The target is an integrase from a Betaproteobacteria bacterium.

Target sequence: MALAQVHAAMTTLHRATKAVRSRFFYLERFRRGQTGTVTLRWRQTTGRYVTWPTLQPSVRQLPPALRAWYAEAQQYAAWLNAQECALRHALGLAERLLRGASASIASAEAGNRLPPPSAIALTTTTGEQHEQ

Starting nanobody, numbered sequentially along its chain: QVQLQESGGGLVQAGGSLRLSCAASGTIRIVLLMGWYRQAPGKEREFVATIMKGRSALYADSVKGRFTISRDNAKNTVYLQMNSLKPEDTAVYYCAVLAILKGSGGQILAYWGQGTQVTVSS

Predicted starting complex, target first:
Amino acid sequence: MALAQVHAAMTTLHRATKAVRSRFFYLERFRRGQTGTVTLRWRQTTGRYVTWPTLQPSVRQLPPALRAWYAEAQQYAAWLNAQECALRHALGLAERLLRGASASIASAEAGNRLPPPSAIALTTTTGEQHEQ
Amino acid sequence: QVQLQESGGGLVQAGGSLRLSCAASGTIRIVLLMGWYRQAPGKEREFVATIMKGRSALYADSVKGRFTISRDNAKNTVYLQMNSLKPEDTAVYYCAVLAILKGSGGQILAYWGQGTQVTVSS
């Protein structure tokens, strides 16, 4: 499932940054309860979420190889956040369309015949995001 | 589609060395990140090391100084040189790849290997 693949990629970065305890910051998977949307956000070990610009002075003090690693990680995190947002929005739109088609079928069965909606096939494999 | 082929695991005595390899093949436009994660029995999968496209690397604290990660971008292959092995390094080692596929519209996708067993005896 496309969202599951994005979340799997987010987890690789989360686990990598979290495992380096000599750093006081890592990428956390932040889940929004209302929509289930997941984004990667920088978090300090104190629990505080911080922005990338706030971290840049600390990152610039790292050896050049580590600076490059974290800069690439931020680029990939932003890219993954954009992918999650786009896929989440598309799934929400598809779900609304299928609910509308189901309502139309129900109304047609009560009054008039209509052909089955072609959109029903779209919902059979909307990946399971529930347990991730 | 991407296939990951892992090799190099095995049994070794404490203090010994092993070199793991993982080759990525398929319809790949670019491999962004390659790395190694491990899982010991009864434990959660943990990060070992990653190397970015630009060859910058990050290591877990528990392996820093003993393990070296490298990659061959022409072959889309990542290596993990494991020296001074300890019994606590015993685990199944999984290759992980973040890649963009040809024709994917720029999506970053994650792929995992099937794992290779590393056993370090005392």

All structures here are predicted, and every change in binding is computed from them rather than measured.

## Round 1: L58N

The binder mutation L58N, in CDR2, makes the modelled interaction much weaker. In the starting design, L58 rests against target residues A16, V20, W69 and Y70, a hydrophobic patch formed by separate stretches of the chain. With asparagine, the binder can no longer be placed reliably. Asparagine is close to leucine in size, so the likely cost is burying a polar amide among aliphatic and aromatic groups. The starting design remains the incumbent, the best design so far.

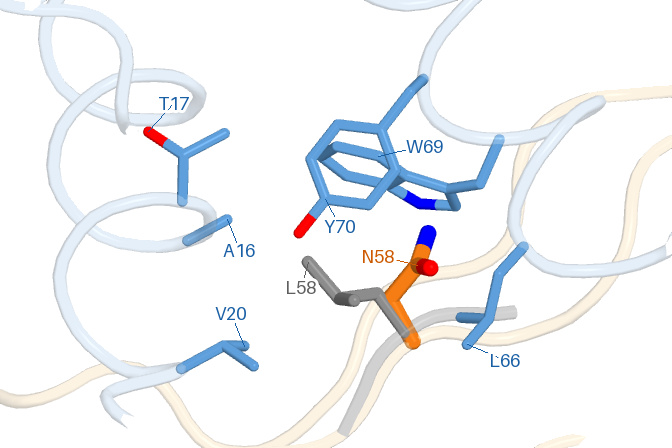
L58N laid onto the earlier pose near target A16, V20, W69 and Y70, with the old side chain gray, the new one orange and target residues blue. Throughout, dashed lines are the polar contacts of just the one model drawn; the discussion ignores those that don't recur across predictions.

## Round 2: L58N and K102R

Pairing L58N with K102R in CDR3 is also predicted to be severely damaging. Binder K102 has no consistent contact with the target, and the variant finds no dependable binding mode. Exchanging one positive side chain for another offers no evident rescue, and L58N alone suffices to explain the loss.

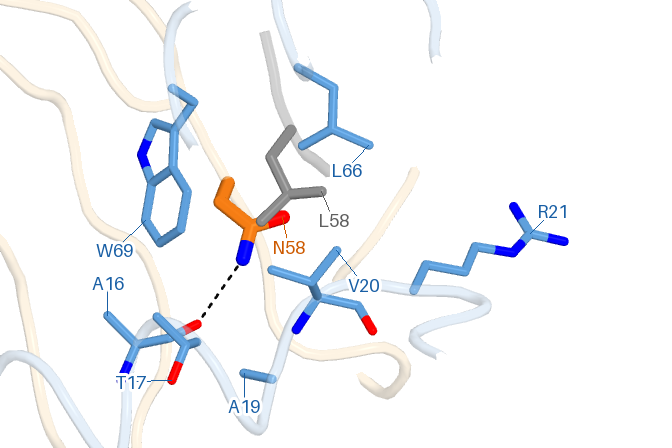
L58N among target residues including A16, A19, V20 and W69.

## Round 3: L33G and G106S

Together, L33G in CDR1 and G106S in CDR3 are expected to reduce affinity sharply. Binder L33 only grazes target L13, while the backbone of G106 hydrogen-bonds to target W79. The variant's placement is uncertain. Removing the leucine may loosen CDR1, and serine may disfavor a backbone shape available to glycine, but the effects cannot be separated.

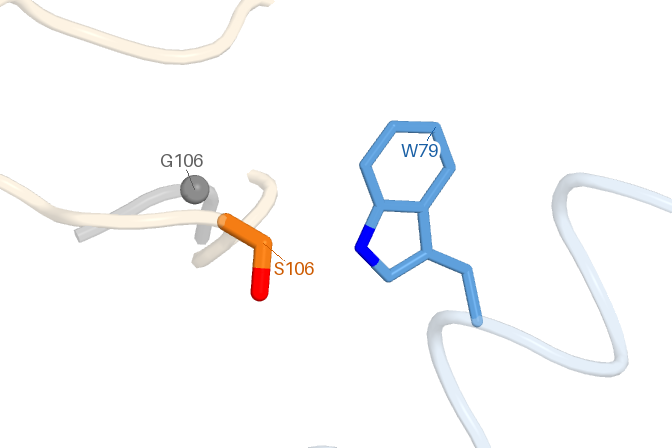
G106S superimposed on the earlier pose beside target W79.

## Round 4: A110V

With A110V in CDR3, the modelled interaction gets stronger. Binder A110 lies against the helical target residues A8 and A9. Valine keeps those contacts, and its backbone gains a hydrogen bond to target Q5. The small target alanines plausibly leave room for a larger nonpolar group, which may also settle the main chain into a better bonding position. This variant becomes the incumbent.

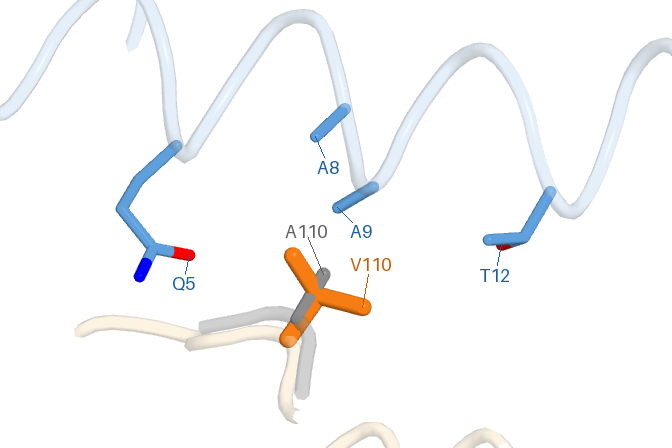
A110V with target Q5, A8, A9 and T12.

## Round 5: L98K and I108H

The CDR3 pair L98K and I108H is predicted to be highly damaging. In the incumbent, L98 contacts target A9, and I108 nestles against target Y76, W79 and L80 while its backbone hydrogen-bonds to Q83. No reliable complex emerges for the variant. Both mutations put polar groups where hydrocarbon meets the target, so either could be responsible.

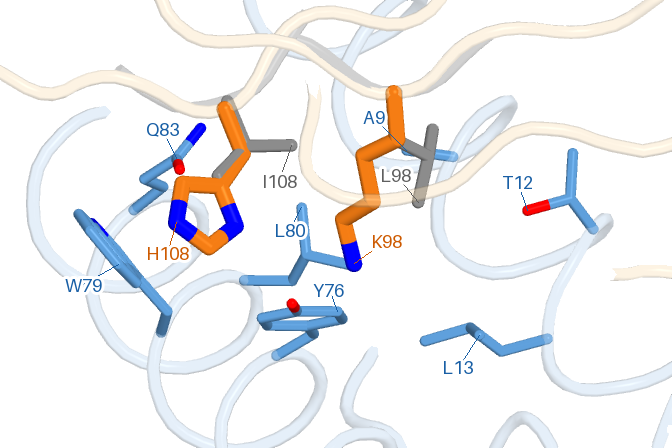
L98K and I108H on the earlier pose, with target residues including A9, Y76, W79, L80 and Q83.

## Round 6: L58I

L58I is expected to reduce affinity. Isoleucine still touches target A16 and W69 but loses V20 and Y70, and the distant backbone hydrogen bond from binder V110 to target Q5 also disappears. The two side chains are isomers, with isoleucine branching nearer the backbone. Hydrophobicity thus seems enough to preserve the pose, whereas covering the whole patch appears to need leucine's shape.

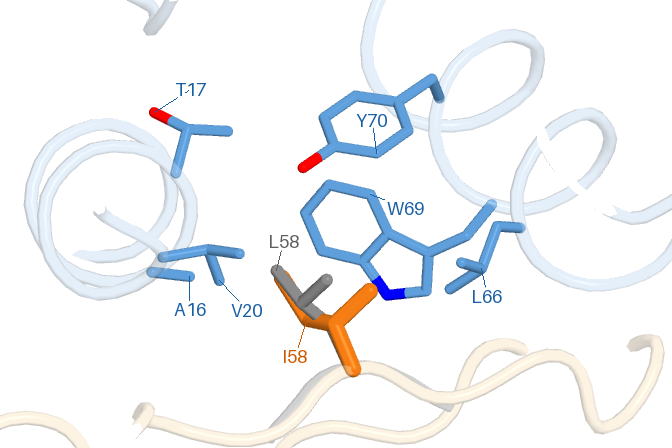
L58I facing target A16, V20, W69 and Y70.

## Round 7: L32D

The modelled interaction becomes far weaker with L32D in CDR1. The incumbent's L32 leans on target Y76 and also hydrogen-bonds to it through the backbone. The aspartate variant has no well-defined placement. A short, charged side chain is probably a poor substitute against an aromatic ring, since it offers little nonpolar surface and is costly to strip of water.

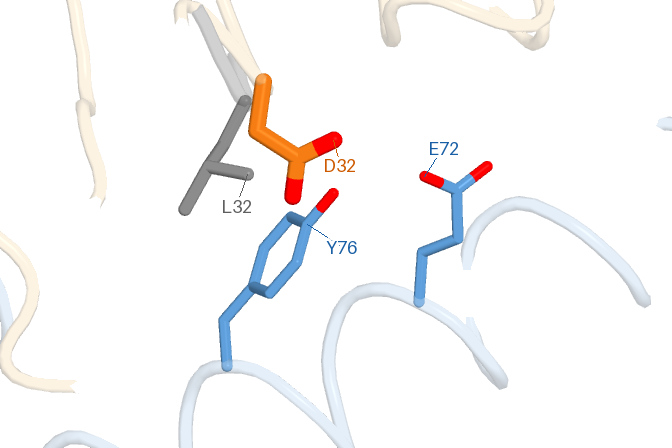
L32D overlaid on the earlier pose near target E72 and Y76.

## Round 8: R29L and V110P

R29L in CDR1, combined with V110P, is predicted to be tolerated, leaving binding essentially unchanged. Binder position 29 makes no lasting target contact as either residue. Proline retains the packing on target A8 and A9 and touches Q5, but the backbone hydrogen bond to Q5 is gone, consistent with proline's lack of an amide hydrogen. Meanwhile, binder L98 gains contact with target T12 as binder W112 loses it. These exchanges may roughly cancel, and the incumbent keeps R29 and V110.

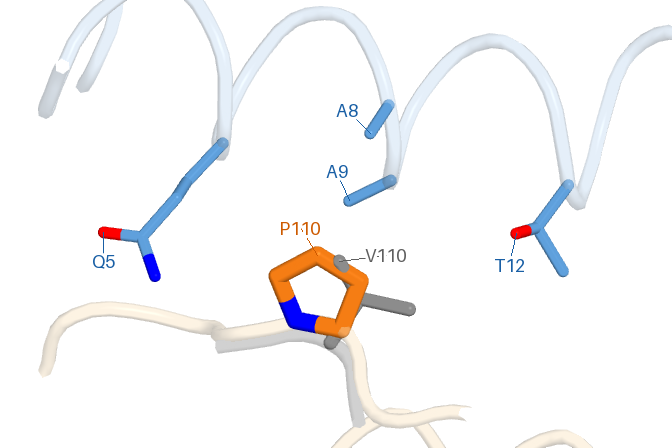
V110P alongside target Q5, A8, A9 and T12.

## Round 9: L32I and Y59V

A large drop in affinity is expected from L32I together with Y59V in CDR2. Binder L32 engages target Y76, whereas Y59 merely brushes target V20, and the variant yields no trustworthy contacts for comparison. Isoleucine may fit the ring poorly, or Y59 may support the nanobody's own structure next to L58. This round does not distinguish the two.

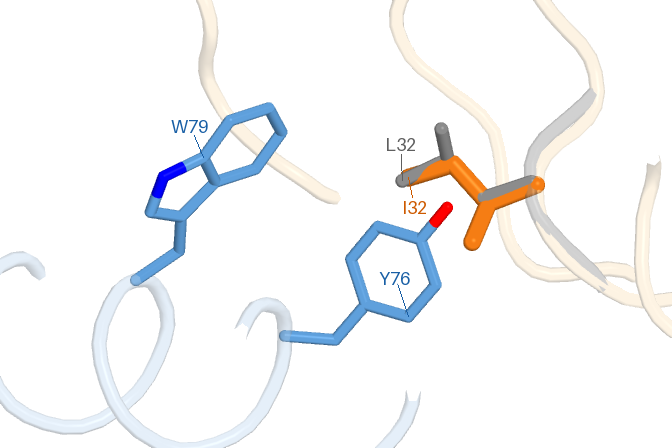
L32I with target Y76 and W79.

## Round 10: L98P

L98P greatly weakens the modelled interaction. The leucine sits at the base of CDR3 against target A9, and with proline the binding geometry is unresolved. Proline both shortens the side chain's reach and constrains the backbone, so it may disturb the loop that follows. Its apparent acceptance at binder position 110 does not extend to this site.

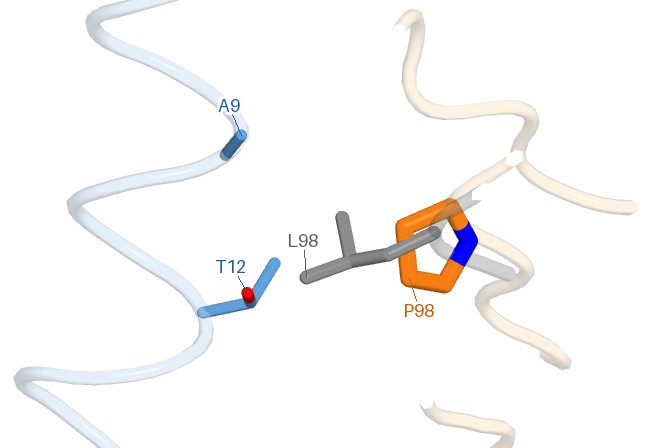
L98P placed on the earlier pose next to target A9 and T12.

## Round 11: S56R and Y59R

The CDR2 mutations S56R and Y59R are predicted to be strongly damaging. Binder S56 fits against target A68 and W69 and hydrogen-bonds to the W69 backbone, while Y59 has only marginal contact with target V20. The variant cannot be positioned with confidence. Arginine is probably too long for the close approach that serine makes, although Y59R may contribute as well.

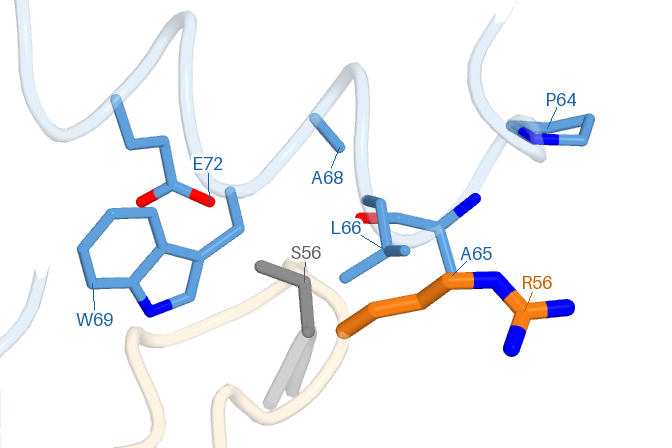
S56R mapped onto the earlier pose near target A65, A68, W69 and E72.

## Round 12: L58R

Predicted affinity falls steeply with L58R. Leucine's contacts with target A16, V20, W69 and Y70 give way to an ill-defined complex. Arginine has a hydrocarbon stem, but its length and charged tip appear incompatible with this patch. As with asparagine, the penalty is greater than that for the nonpolar isoleucine.

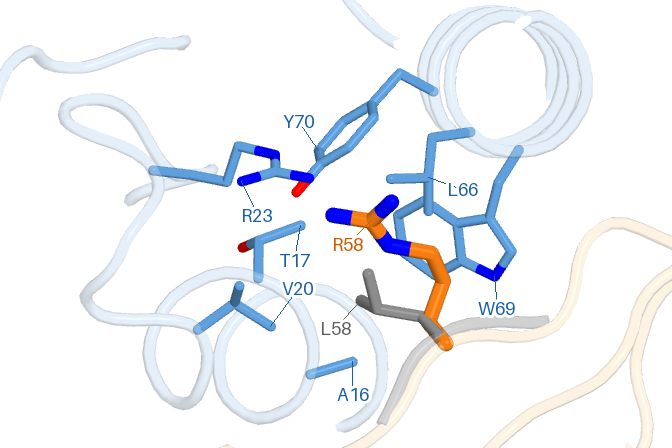
L58R on the earlier pose, surrounded by target residues including A16, V20, R23, W69 and Y70.

## Round 13: L33G and L109M

When L33G accompanies L109M in CDR3, the modelled interaction gets much weaker. Both leucines make only glancing contacts, L33 with target L13 and L109 with target Q5, so the contacts do not explain why the variant lacks a reliable pose. L33G also appears in round 3, which suggests a structural role for L33, but it is never tested alone.

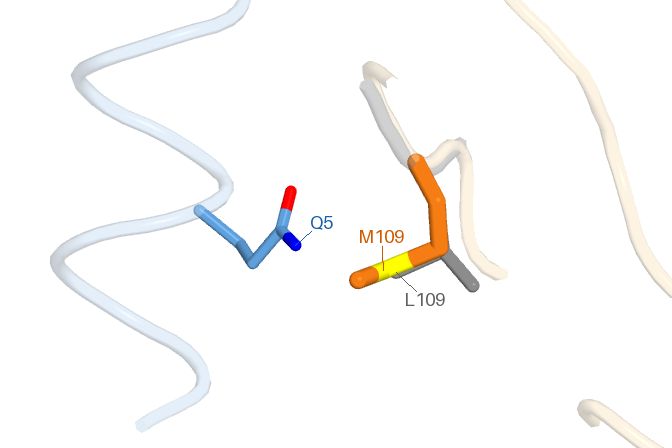
L109M superimposed on the earlier pose beside target Q5.

## Round 14: I100R

I100R in CDR3 is expected to reduce affinity substantially. Binder I100 lies against target W79, and the arginine variant has no convincing bound arrangement. Arginine can stack on tryptophan, but only with suitable geometry. Here a compact nonpolar group seems preferable, perhaps because binder G106 and I108 gather around the same tryptophan.

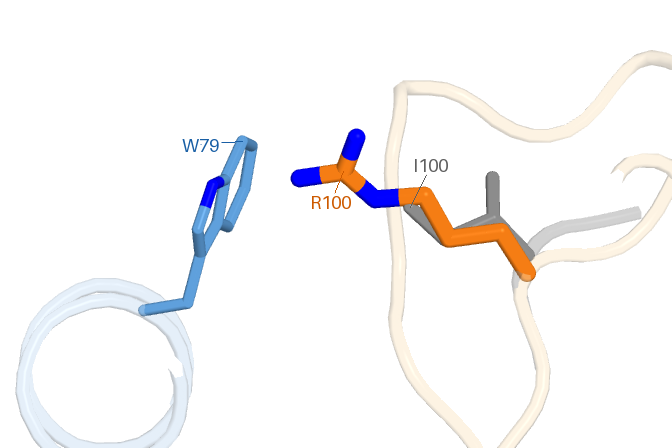
I100R next to target W79.

## Round 15: A57V and V110I

The combination of A57V in CDR2 and V110I is predicted to be advantageous. Isoleucine preserves the backbone hydrogen bond to target Q5 and the packing on A8 and A9, and extends to T12 on the same helical face. Binder position 57 only skims target L66 and W69, before and after. Nearby, however, binder S56 and the G54 backbone gain hydrogen bonds to target E72.

Fuller coverage of the helix and a small adjustment of CDR2 are both plausible causes, and neither mutation can be credited alone. Both pass into the new incumbent.

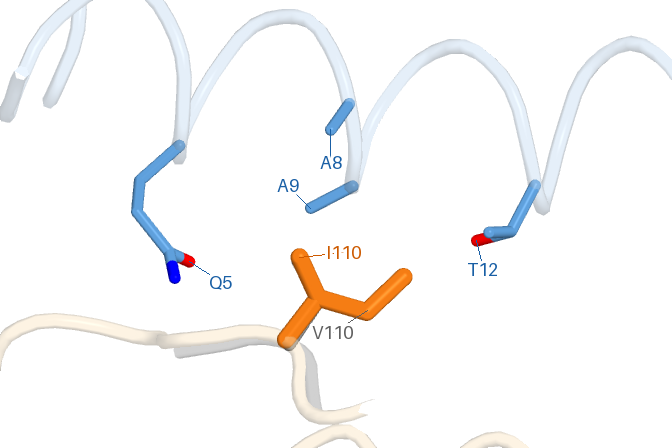
V110I against target Q5, A8, A9 and T12.

## Round 16: S56I and L58W

S56I with L58W leaves the modelled interaction far weaker than the incumbent's. Binder S56 now hydrogen-bonds to both target E72 and the W69 backbone, and L58 still covers its hydrophobic patch. The variant's contacts cannot be established. Isoleucine lacks serine's hydroxyl, and tryptophan may overfill the space between target V20 and W69, so either could outweigh the added hydrophobic surface.

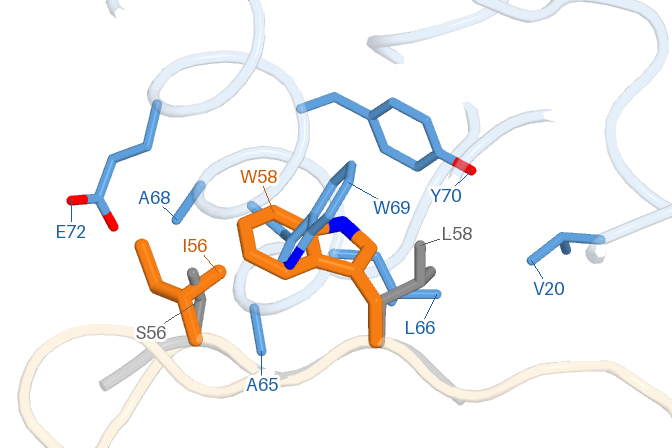
S56I and L58W laid onto the earlier pose near target V20, A68, W69, Y70 and E72.

## Round 17: L32W and S56R

Introducing L32W and S56R together is predicted to be very damaging. The mutations replace the leucine against target Y76 and the serine against target A68, W69 and E72, and no dependable pose results. The recurrence of S56R from round 11 fits a need for a small residue there, though a bulky tryptophan could also crowd Y76.

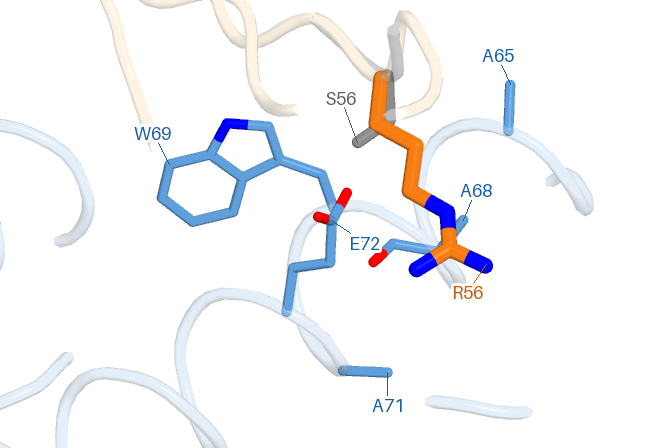
S56R with target A65, A68, W69 and E72.

## Round 18: G54Y

G54Y in CDR2 is expected to reduce affinity. The glycine backbone hydrogen-bonds to target E72, whereas tyrosine makes only faint contact with that residue. Glycine may allow a turn that presents the backbone to the carboxylate, and the added ring finds no packing to compensate. The incumbent is retained.

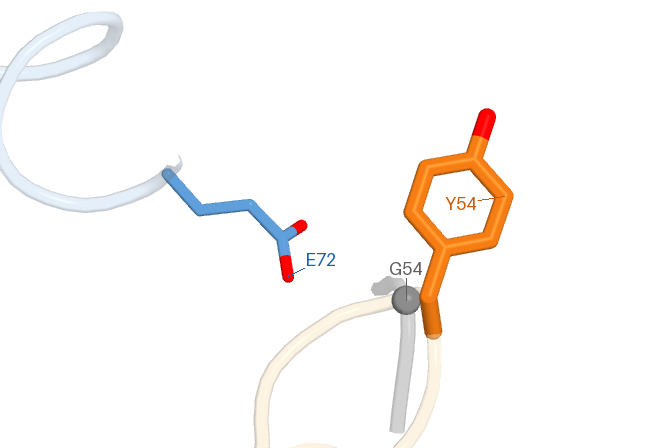
G54Y beside target E72.

## The resulting design and the target's preferences

The best design overall is that of round 15. It differs from the start by A57V and A110I, the latter reached through valine, and its modelled interaction is much stronger, with a confidently predicted interface.

Final sequence: QVQLQESGGGLVQAGGSLRLSCAASGTIRIVLLMGWYRQAPGKEREFVATIMKGRSVLYADSVKGRFTISRDNAKNTVYLQMNSLKPEDTAVYYCAVLAILKGSGGQILIYWGQGTQVTVSS

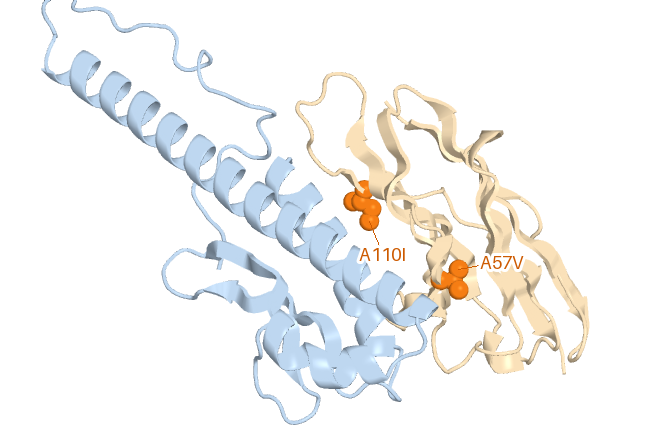
The final complex, with the target pale blue, the binder pale orange and the side chains that differ from the start as orange spheres.

The predictions favor closely fitted nonpolar side chains against this largely helical site. Leucine is the best residue tried at binder position 58, where it spans target A16, V20, W69 and Y70. At binder position 110, branched aliphatic residues suit the target surface around A8 and A9, with isoleucine also reaching T12. The predictions likewise favor keeping binder L32 against target Y76, L98 against A9 and, on the evidence of a paired mutation, I108 against W79 and L80. Binder I100 is preferred to arginine, although it is not among the final design's main contacts.

In CDR2, the predictions favor small residues at G54 and S56, which hydrogen-bond to target E72. Binder T50 and M52 engage target W69, while framework residues Y37, R45, F47, D61 and W112 meet the target between T12 and R21. These also carry the modelled interface, but alternatives to them are untested.

The changes to avoid, by the same predictions, are polar or charged groups at the hydrophobic contacts, bulky residues at binder positions 54 and probably 56, and proline at 98. Binder L33 and Y59 also deserve caution despite their slight contacts, since every pair that alters either is expected to reduce affinity sharply.